Scientist: The target is a YdhG-like domain-containing protein, or possibly one domain of it, from a candidate division KSB1 bacterium. Its site spans helices, strands and loops, mixing aromatic and charged side chains.

Target: MPIFQINVSVILQMAVHRNQFKTTQPAAGRITPEKFLSGFPPTTQALAQRLRELIKQTVPNCIEKVYPGWRLLGYRVLIKNKSHYFCFIAPLPDGVVLGFEYGIFISDPEGLLQGEGKQVRQLTVKSQKGIRSRKFAAFIKEAAELAALPKRELVRKQLANETAAIPHSSC

Starting minibinder, 78 residues: MEEELSEEEKAIREWAEENFEEQYPPMLPYLEQFDLTEEQLEELRKRLRAKAMKDGLISMEEIDNIVQEFLAELAAEQ

The predicted pose of the binder on its target:
């Protein structure tokens, strides 16, 4: 089990940018998504805006919030007066990341989701053509559906799936 | 209060611990912004780990919530 072969993940990238934030509940937490994004190149802003619209269209009952300490837009789905975190947009100097907090549990038979960690998966987008709206919407929808489920049960299911689909003999 | 250590439960606990160990080092730059002592940072780490082990995993939002609660406790001790 190669547990220290962790490539730089979206989480690590976000963590590296945070040493300058001193507030724990920043007044900046009330910063609009537009103000947060304004510090990034225009192409990044346009890509983020399109993904924001896609998330809101796919999950109309989502709640959007800027998390300055993590340098991302976070999304929760509201179900029966409870909100459940499910995905995020992380702007980059040359693109955006659409991240899925519980992405390991999302069905992805085509292998489109990126990520080497045990939990988070993402899609890195560098151009408008890279936004495959139907496929992205399907991932967003499933992420929102998974978010309300008990997480120990998702882990249990994942372990059962790993047993059933072992590519153990790649030799 | 009963503790059942089936092979399934052991596997879930192992997965959760490995996942937390993977998540924690990248958290450190985020946590450093709060000027915690080493003792405070260790206590915070224990709380984060406990949540991850209880639930099977922990999200960035849950990390943020636990950090905020911890900081509020420290401020109240003044």
């Amino acid at each position: 089990m190669p547990i220290f072969q962790i490539n730089v993940s979206v989480i690590l990238q976000m963590a590296v940018h945070r040493n300058q934030f001193k507030t724990t509940q920043p007044a900046a937490g009330r910063i609009t998504p537009e103000k947060f994004l304004s510090g990034f190149p225009p192409t990044t802003q346009a890509l983020a805006q399109r993904l924001r619209e896609l998330i809101k269209q796919t999950v109309p009952n989502c709640i959007e919030k800027v998390y300055p300490g993590w340098r991302l837009l976070g999304y929760r789905v509201l179900i029966k007066n409870k909100s459940h975190y499910f995905c995020f947009i992380a702007p980059l100097p040359d693109g955006v990341v659409l991240g899925f907090e519980y992405g390991i549990f999302i069905s992805d038979p085509e292998g489109l989701l990126q990520g080497e960690g045990k939990q988070v998966r993402q899609l890195t987008v560098k151009s408008q053509k890279g936004i495959r709206s139907r496929k992205f919407a399907a991932f967003i929808k499933e992420a929102a559906e998974l978010a309300a489920l008990p997480k120990r049960e998702l882990v249990r299911k994942q372990l059962a799936n790993e047993t059933a689909a072992i590519p153990h003999s790649s030799c | 209060m009963e503790e059942e250590l089936s092979e399934e439960e052991k596997a879930i606990r192992e997965w959760a611990e490995e996942n937390f160990e993977e998540q924690y080092p990248p958290m450190l730059p985020y946590l450093e912004q709060f000027d915690l002592t080493e003792e405070q940072l260790e206590e915070l780490r224990k709380r984060l780990r406990a949540k991850a082990m209880k639930d099977g995993l922990i999200s960035m939002e849950e990390i943020d919530n636990i950090v905020q609660e911890f900081l509020a406790e420290l401020a109240a001790e003044q």

Colleague: All structures and binding effects here are computed, not measured. Each variant is compared with the template, the best design so far.

Scientist: What does P26→D do? This first-helix proline only grazes target L12.

Colleague: It ranks better and becomes the template. The pose shifts, but aspartate makes no lasting contact. Removing proline may relieve helix strain.

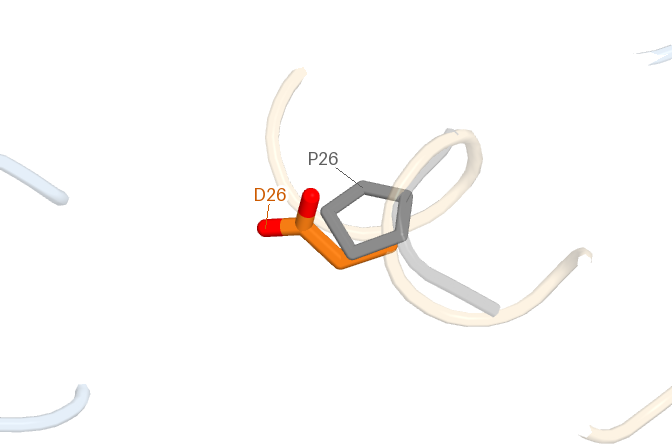
P26→D, with no target residue close enough to draw; close-ups show old side chains gray, new ones orange and target residues blue. Dashes in these pictures mark polar contacts in a single prediction; the text follows the consensus of the predictions, so the two can differ.

Scientist: And W15→Y, in the same helix? Tryptophan rests against target F105, K118, V155 and L159.

Colleague: It is predicted to be harmless, leaving the template unchanged. Tyrosine trades F105 for Q158 and hydrogen-bonds to K118's backbone, perhaps compensating for its smaller ring.

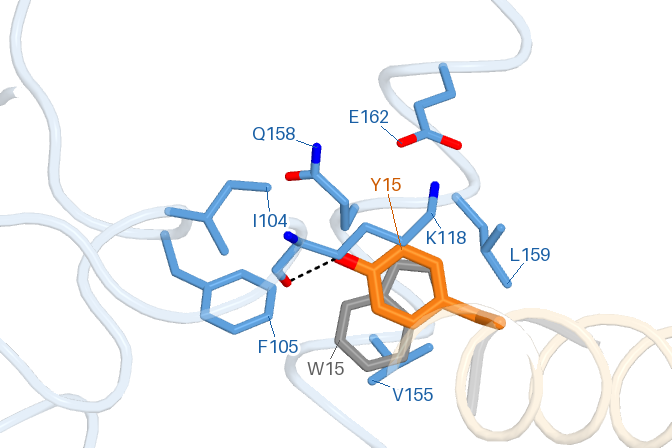
W15→Y beside target F105, K118, V155, Q158 and L159.

Scientist: N19→A? This first-helix asparagine touches target K118 and hydrogen-bonds to Q119.

Colleague: The predicted effect is strongly negative. Alanine still touches K118 but cannot make the Q119 bond, and binder E22 loses its bond to K118's backbone. Asparagine probably helps secure this target loop.

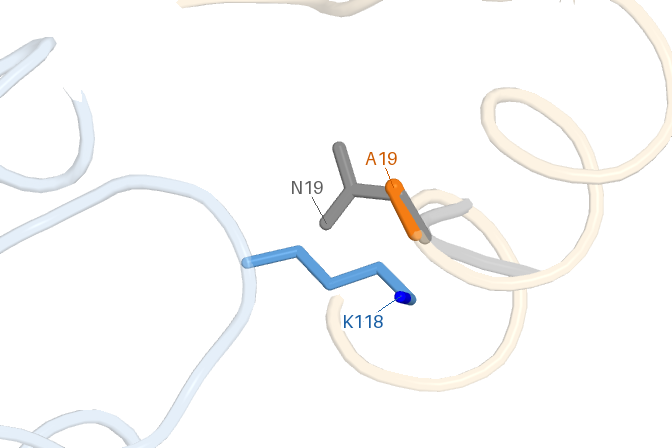
N19→A beside target K118.

Scientist: What about I12→D/D35→M/T37→L/L41→M? Only I12, in the first helix, has steady partners: target V155 and R156.

Colleague: That ranks far worse, with no reliable binding arrangement predicted. A charge against valine could be costly, but the substitutions aren't tested separately.

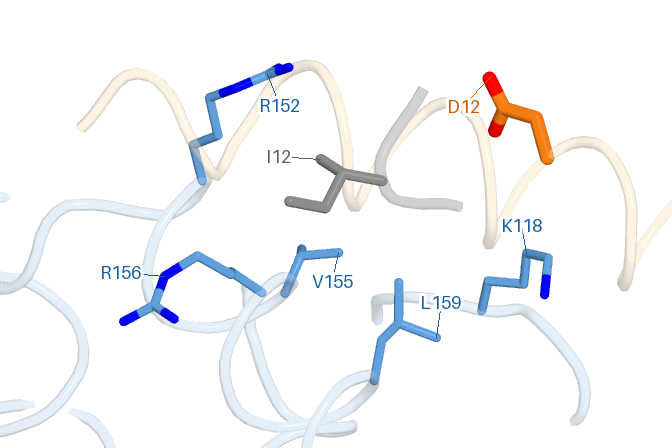
I12→D near target R152, V155 and R156.

Scientist: D55→G, in the second helix? Its backbone hydrogen-bonds to that of target R152.

Colleague: It is computed to be unfavorable. Glycine merely brushes target K151 and R152, the pose shifts, and binder E9 loses its salt bridge to R152. Added flexibility may unsettle this region.

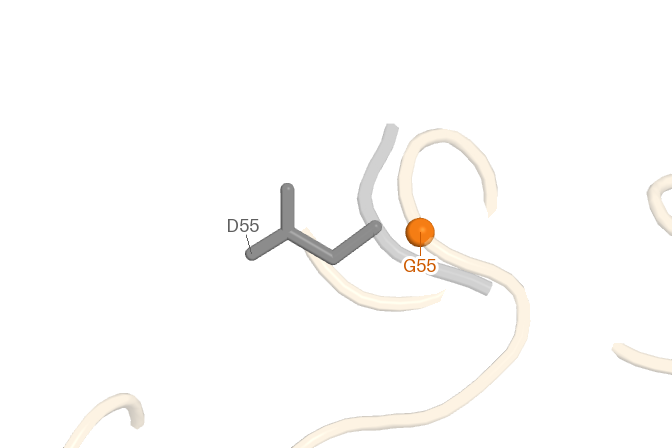
D55→G, with no target residue close enough to draw.

Scientist: Consider E8→W/E9→I/F34→Y/M60→F. The glutamates form salt bridges with target R156 and R152, and F34 has no steady partner. Third-helix M60 nestles against target Y67, W70, L72 and Y85.

Colleague: The combination is predicted to be very harmful. W8 lies against target R156, L159 and A160, and F60 reaches F88, but both salt bridges disappear. Lost charge pairing or crowding at position 60 could be responsible.

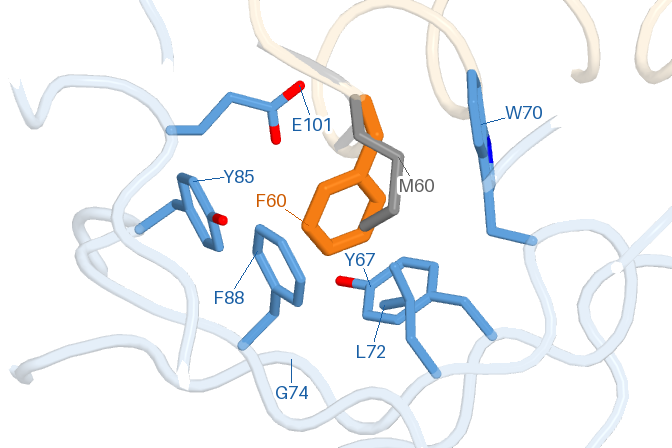
M60→F among target Y67, W70, L72, Y85 and F88.

Scientist: How does N19→Q fare, given asparagine's contacts with target K118 and Q119?

Colleague: It ranks worse. Glutamine keeps K118 but misses the Q119 bond in a shifted pose. The longer amide may be harder to position on this template.

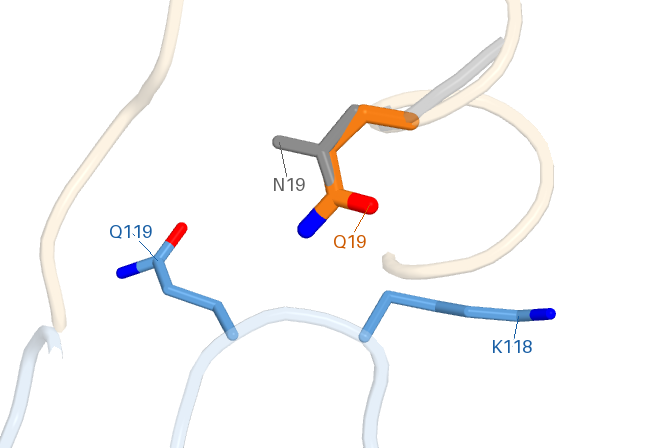
N19→Q beside target K118 and Q119.

Scientist: I12→L/E32→R/E38→R/L74→S? Of these helical residues, just I12 steadily touches the target, at V155 and R156.

Colleague: It is computed to be highly unfavorable. The binder sits differently, and none of the new residues holds a contact. Replacing acids with arginines may suit this basic site poorly, though no single cause is isolated.

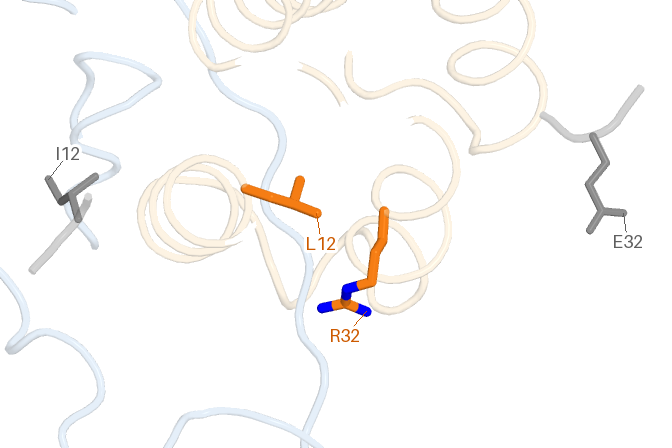
I12→L and E32→R, with no target residue close enough to draw.

Scientist: Q78→E changes the binder's last residue, which has no regular partner. What happens?

Colleague: The predicted effect is negative. Glutamate finds no partner either, while the pose shifts and binder E18 loses its salt bridge to target K118. The contacts don't explain this distant effect.

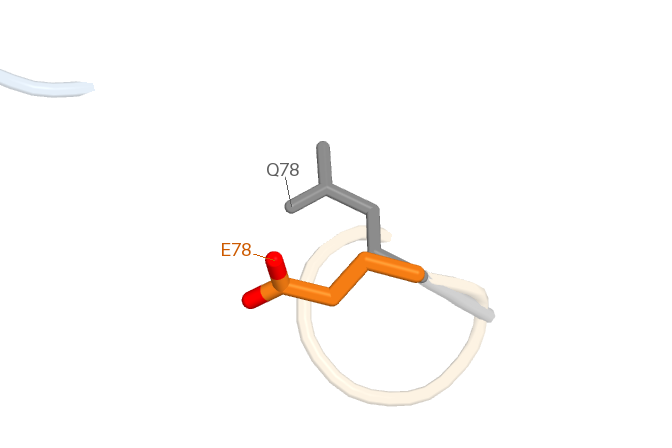
Q78→E, with no target residue close enough to draw.

Scientist: And D35→N, in a loop with no steady target contact in the template?

Colleague: It ranks about the same, so the template stays. Despite a shifted pose, asparagine is also unengaged, suggesting this charge matters little.

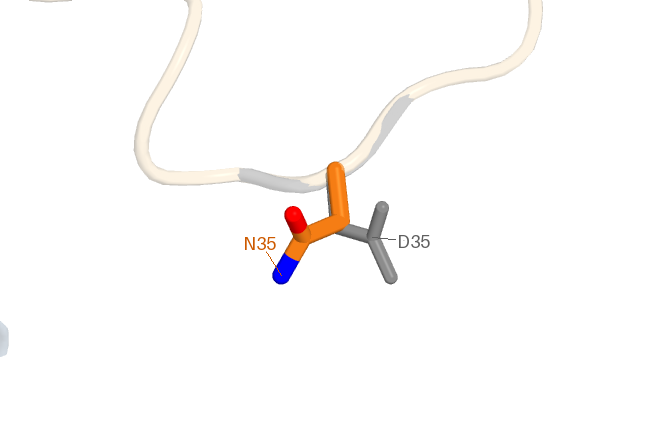
D35→N, with no target residue close enough to draw.

Scientist: What about E14→K/W15→Y/Y24→W/M60→L? E14 and Y24 lack steady partners. W15 touches target F105, K118, V155 and L159, and M60 occupies the patch around W70.

Colleague: Together they are predicted to be helpful, giving a new template. Y15 again bonds to K118's backbone, L60 keeps methionine's partners, and K14 and W24 remain unengaged. As the pose shifts, binder L57 gains target V155 and binder D64 gains Y67. The fit may be snugger, but W15→Y alone is neutral and the others aren't isolated.

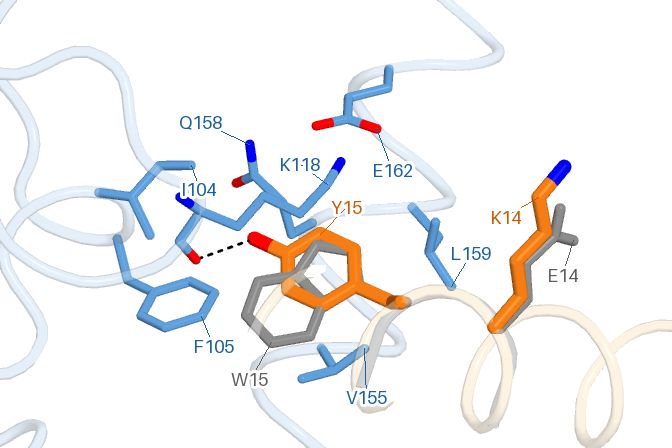
W15→Y and E14→K, with target F105, K118, V155, Q158 and L159.

Scientist: E9→D/N19→Q/S59→D/D64→E? E9 pairs with target R152, and N19 bonds to Q119. Loop residue S59 touches target Y85 and E101, while third-helix D64 touches Y67 and bonds to W70.

Colleague: The predicted effect is neutral, and the template stands. The salt bridge and both bonds survive, probably because similar chemistry is retained, and D59 adds a bond to target Y102. So glutamine at 19 can reach Q119 in this setting.

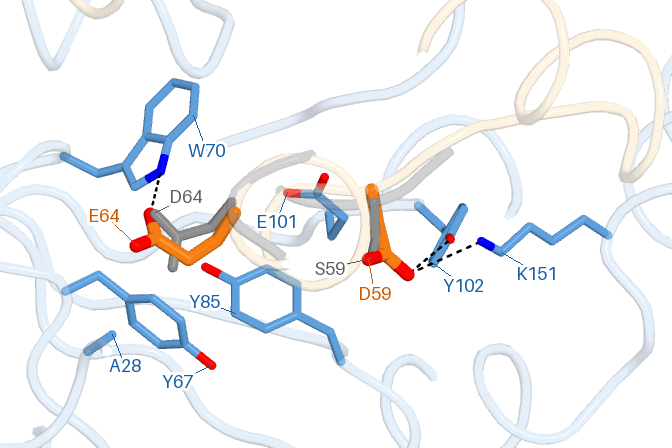
S59→D and D64→E near target Y67, W70, Y85, E101 and Y102.

Scientist: I12→Y/Y15→F/D26→L/Y30→M, all in the first helix? I12 meets target V155 and R156, Y15 bonds to K118's backbone, D26 skims S9 and L12, and Y30 contacts L12, F21, G69 and W70.

Colleague: This ranks level with the template, which stays. Y12 touches V155 and bonds to R152, F15 loses the backbone bond, L26 is unengaged, and M30 keeps G69 and W70. Binder M53 and D55 lose their backbone bonds to R152. Retained hydrophobic packing and the new bond may offset the losses.

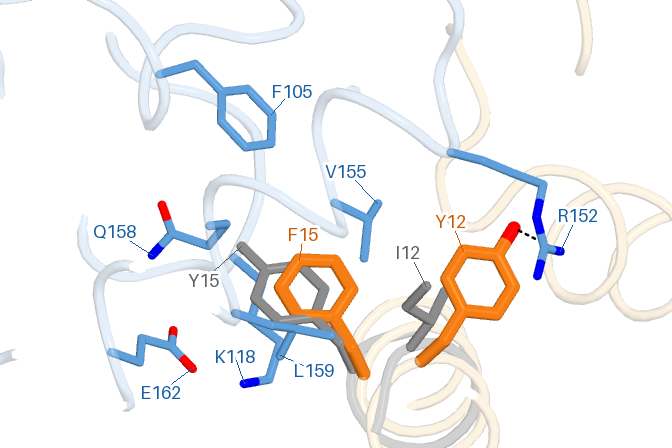
Y15→F and I12→Y near target K118, R152, V155 and L159.

Scientist: And E2→D/E7→P/E9→D/G56→A? E2 and E7 lack steady partners, E9 pairs with target R152, and loop residue G56 grazes R152 and V155.

Colleague: That ranks much worse, and no dependable pose emerges. E9→D is tolerated in another combination, so suspicion falls on proline disrupting the first helix or alanine straining the loop.

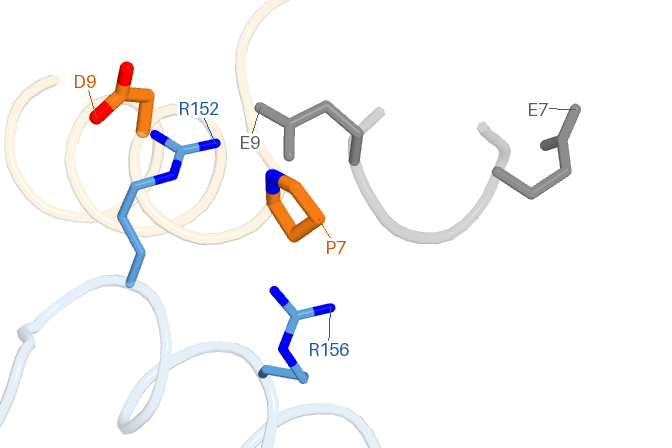
E7→P and E9→D with target R152 and R156.

Scientist: I12→Y/N19→S/D55→W/E61→V? I12 touches target V155 and R156, N19 bonds to Q119, D55 bonds to R152's backbone, and third-helix E61 forms a salt bridge with R76.

Colleague: The set is computed to be strongly unfavorable. Y12 touches R152 and V155, while S19 keeps Q119 but loses K118. W55 hardly reaches R152, and V61 cannot pair with R76. Removing two acids near target arginines may contribute, though the blame can't be divided.

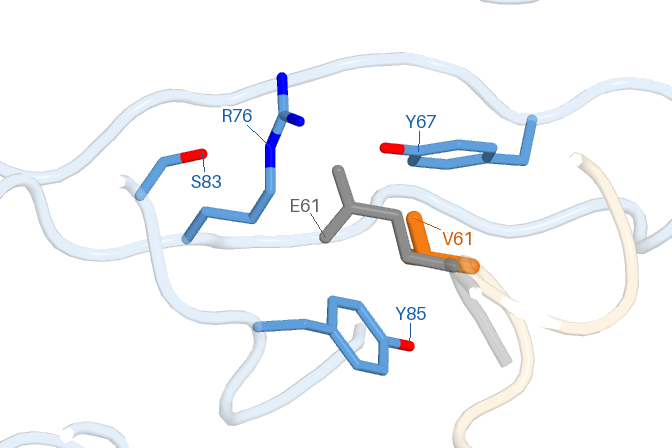
E61→V beside target Y67, R76, S83 and Y85.

Scientist: Which design is best overall?

Colleague: The one carrying E14→K/W15→Y/Y24→W/P26→D/M60→L. It ranks better than the start, with a confidently predicted interface.

Final sequence: MEEELSEEEKAIRKYAEENFEEQWPDMLPYLEQFDLTEEQLEELRKRLRAKAMKDGLISLEEIDNIVQEFLAELAAEQ

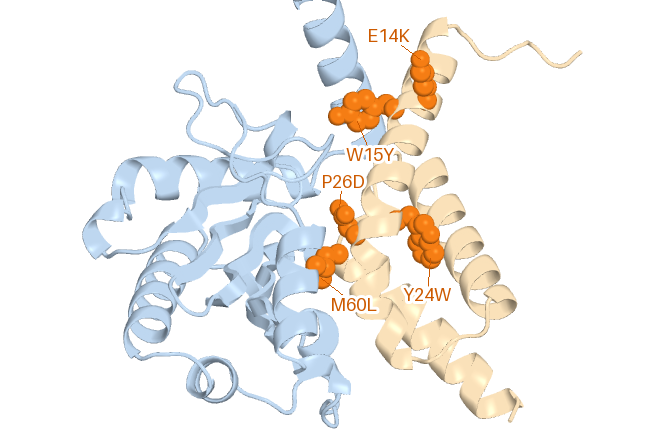
The final complex, with the target pale blue, the binder pale orange and side chains differing from the start as orange spheres.

Scientist: What does this target want from a binder?

Colleague: The predictions favor acids at binder positions 8, 9, 18 and 61, facing target R156, R152, K118 and R76. They favor an aromatic at 15 against target V155 and L159, asparagine at 19 for Q119, and aspartate over glycine at 55. Hydrophobic packing comes from binder I12 on target V155, L57 on Y102 and F105, and Y30, L60 and I63 around W70.

They disfavor proline at 26, alanine at 19 and, without clear explanation, glutamate at 78. Evidence from combined substitutions also cautions against charge at 12, proline at 7 and hydrophobic replacements for the salt-bridging acids.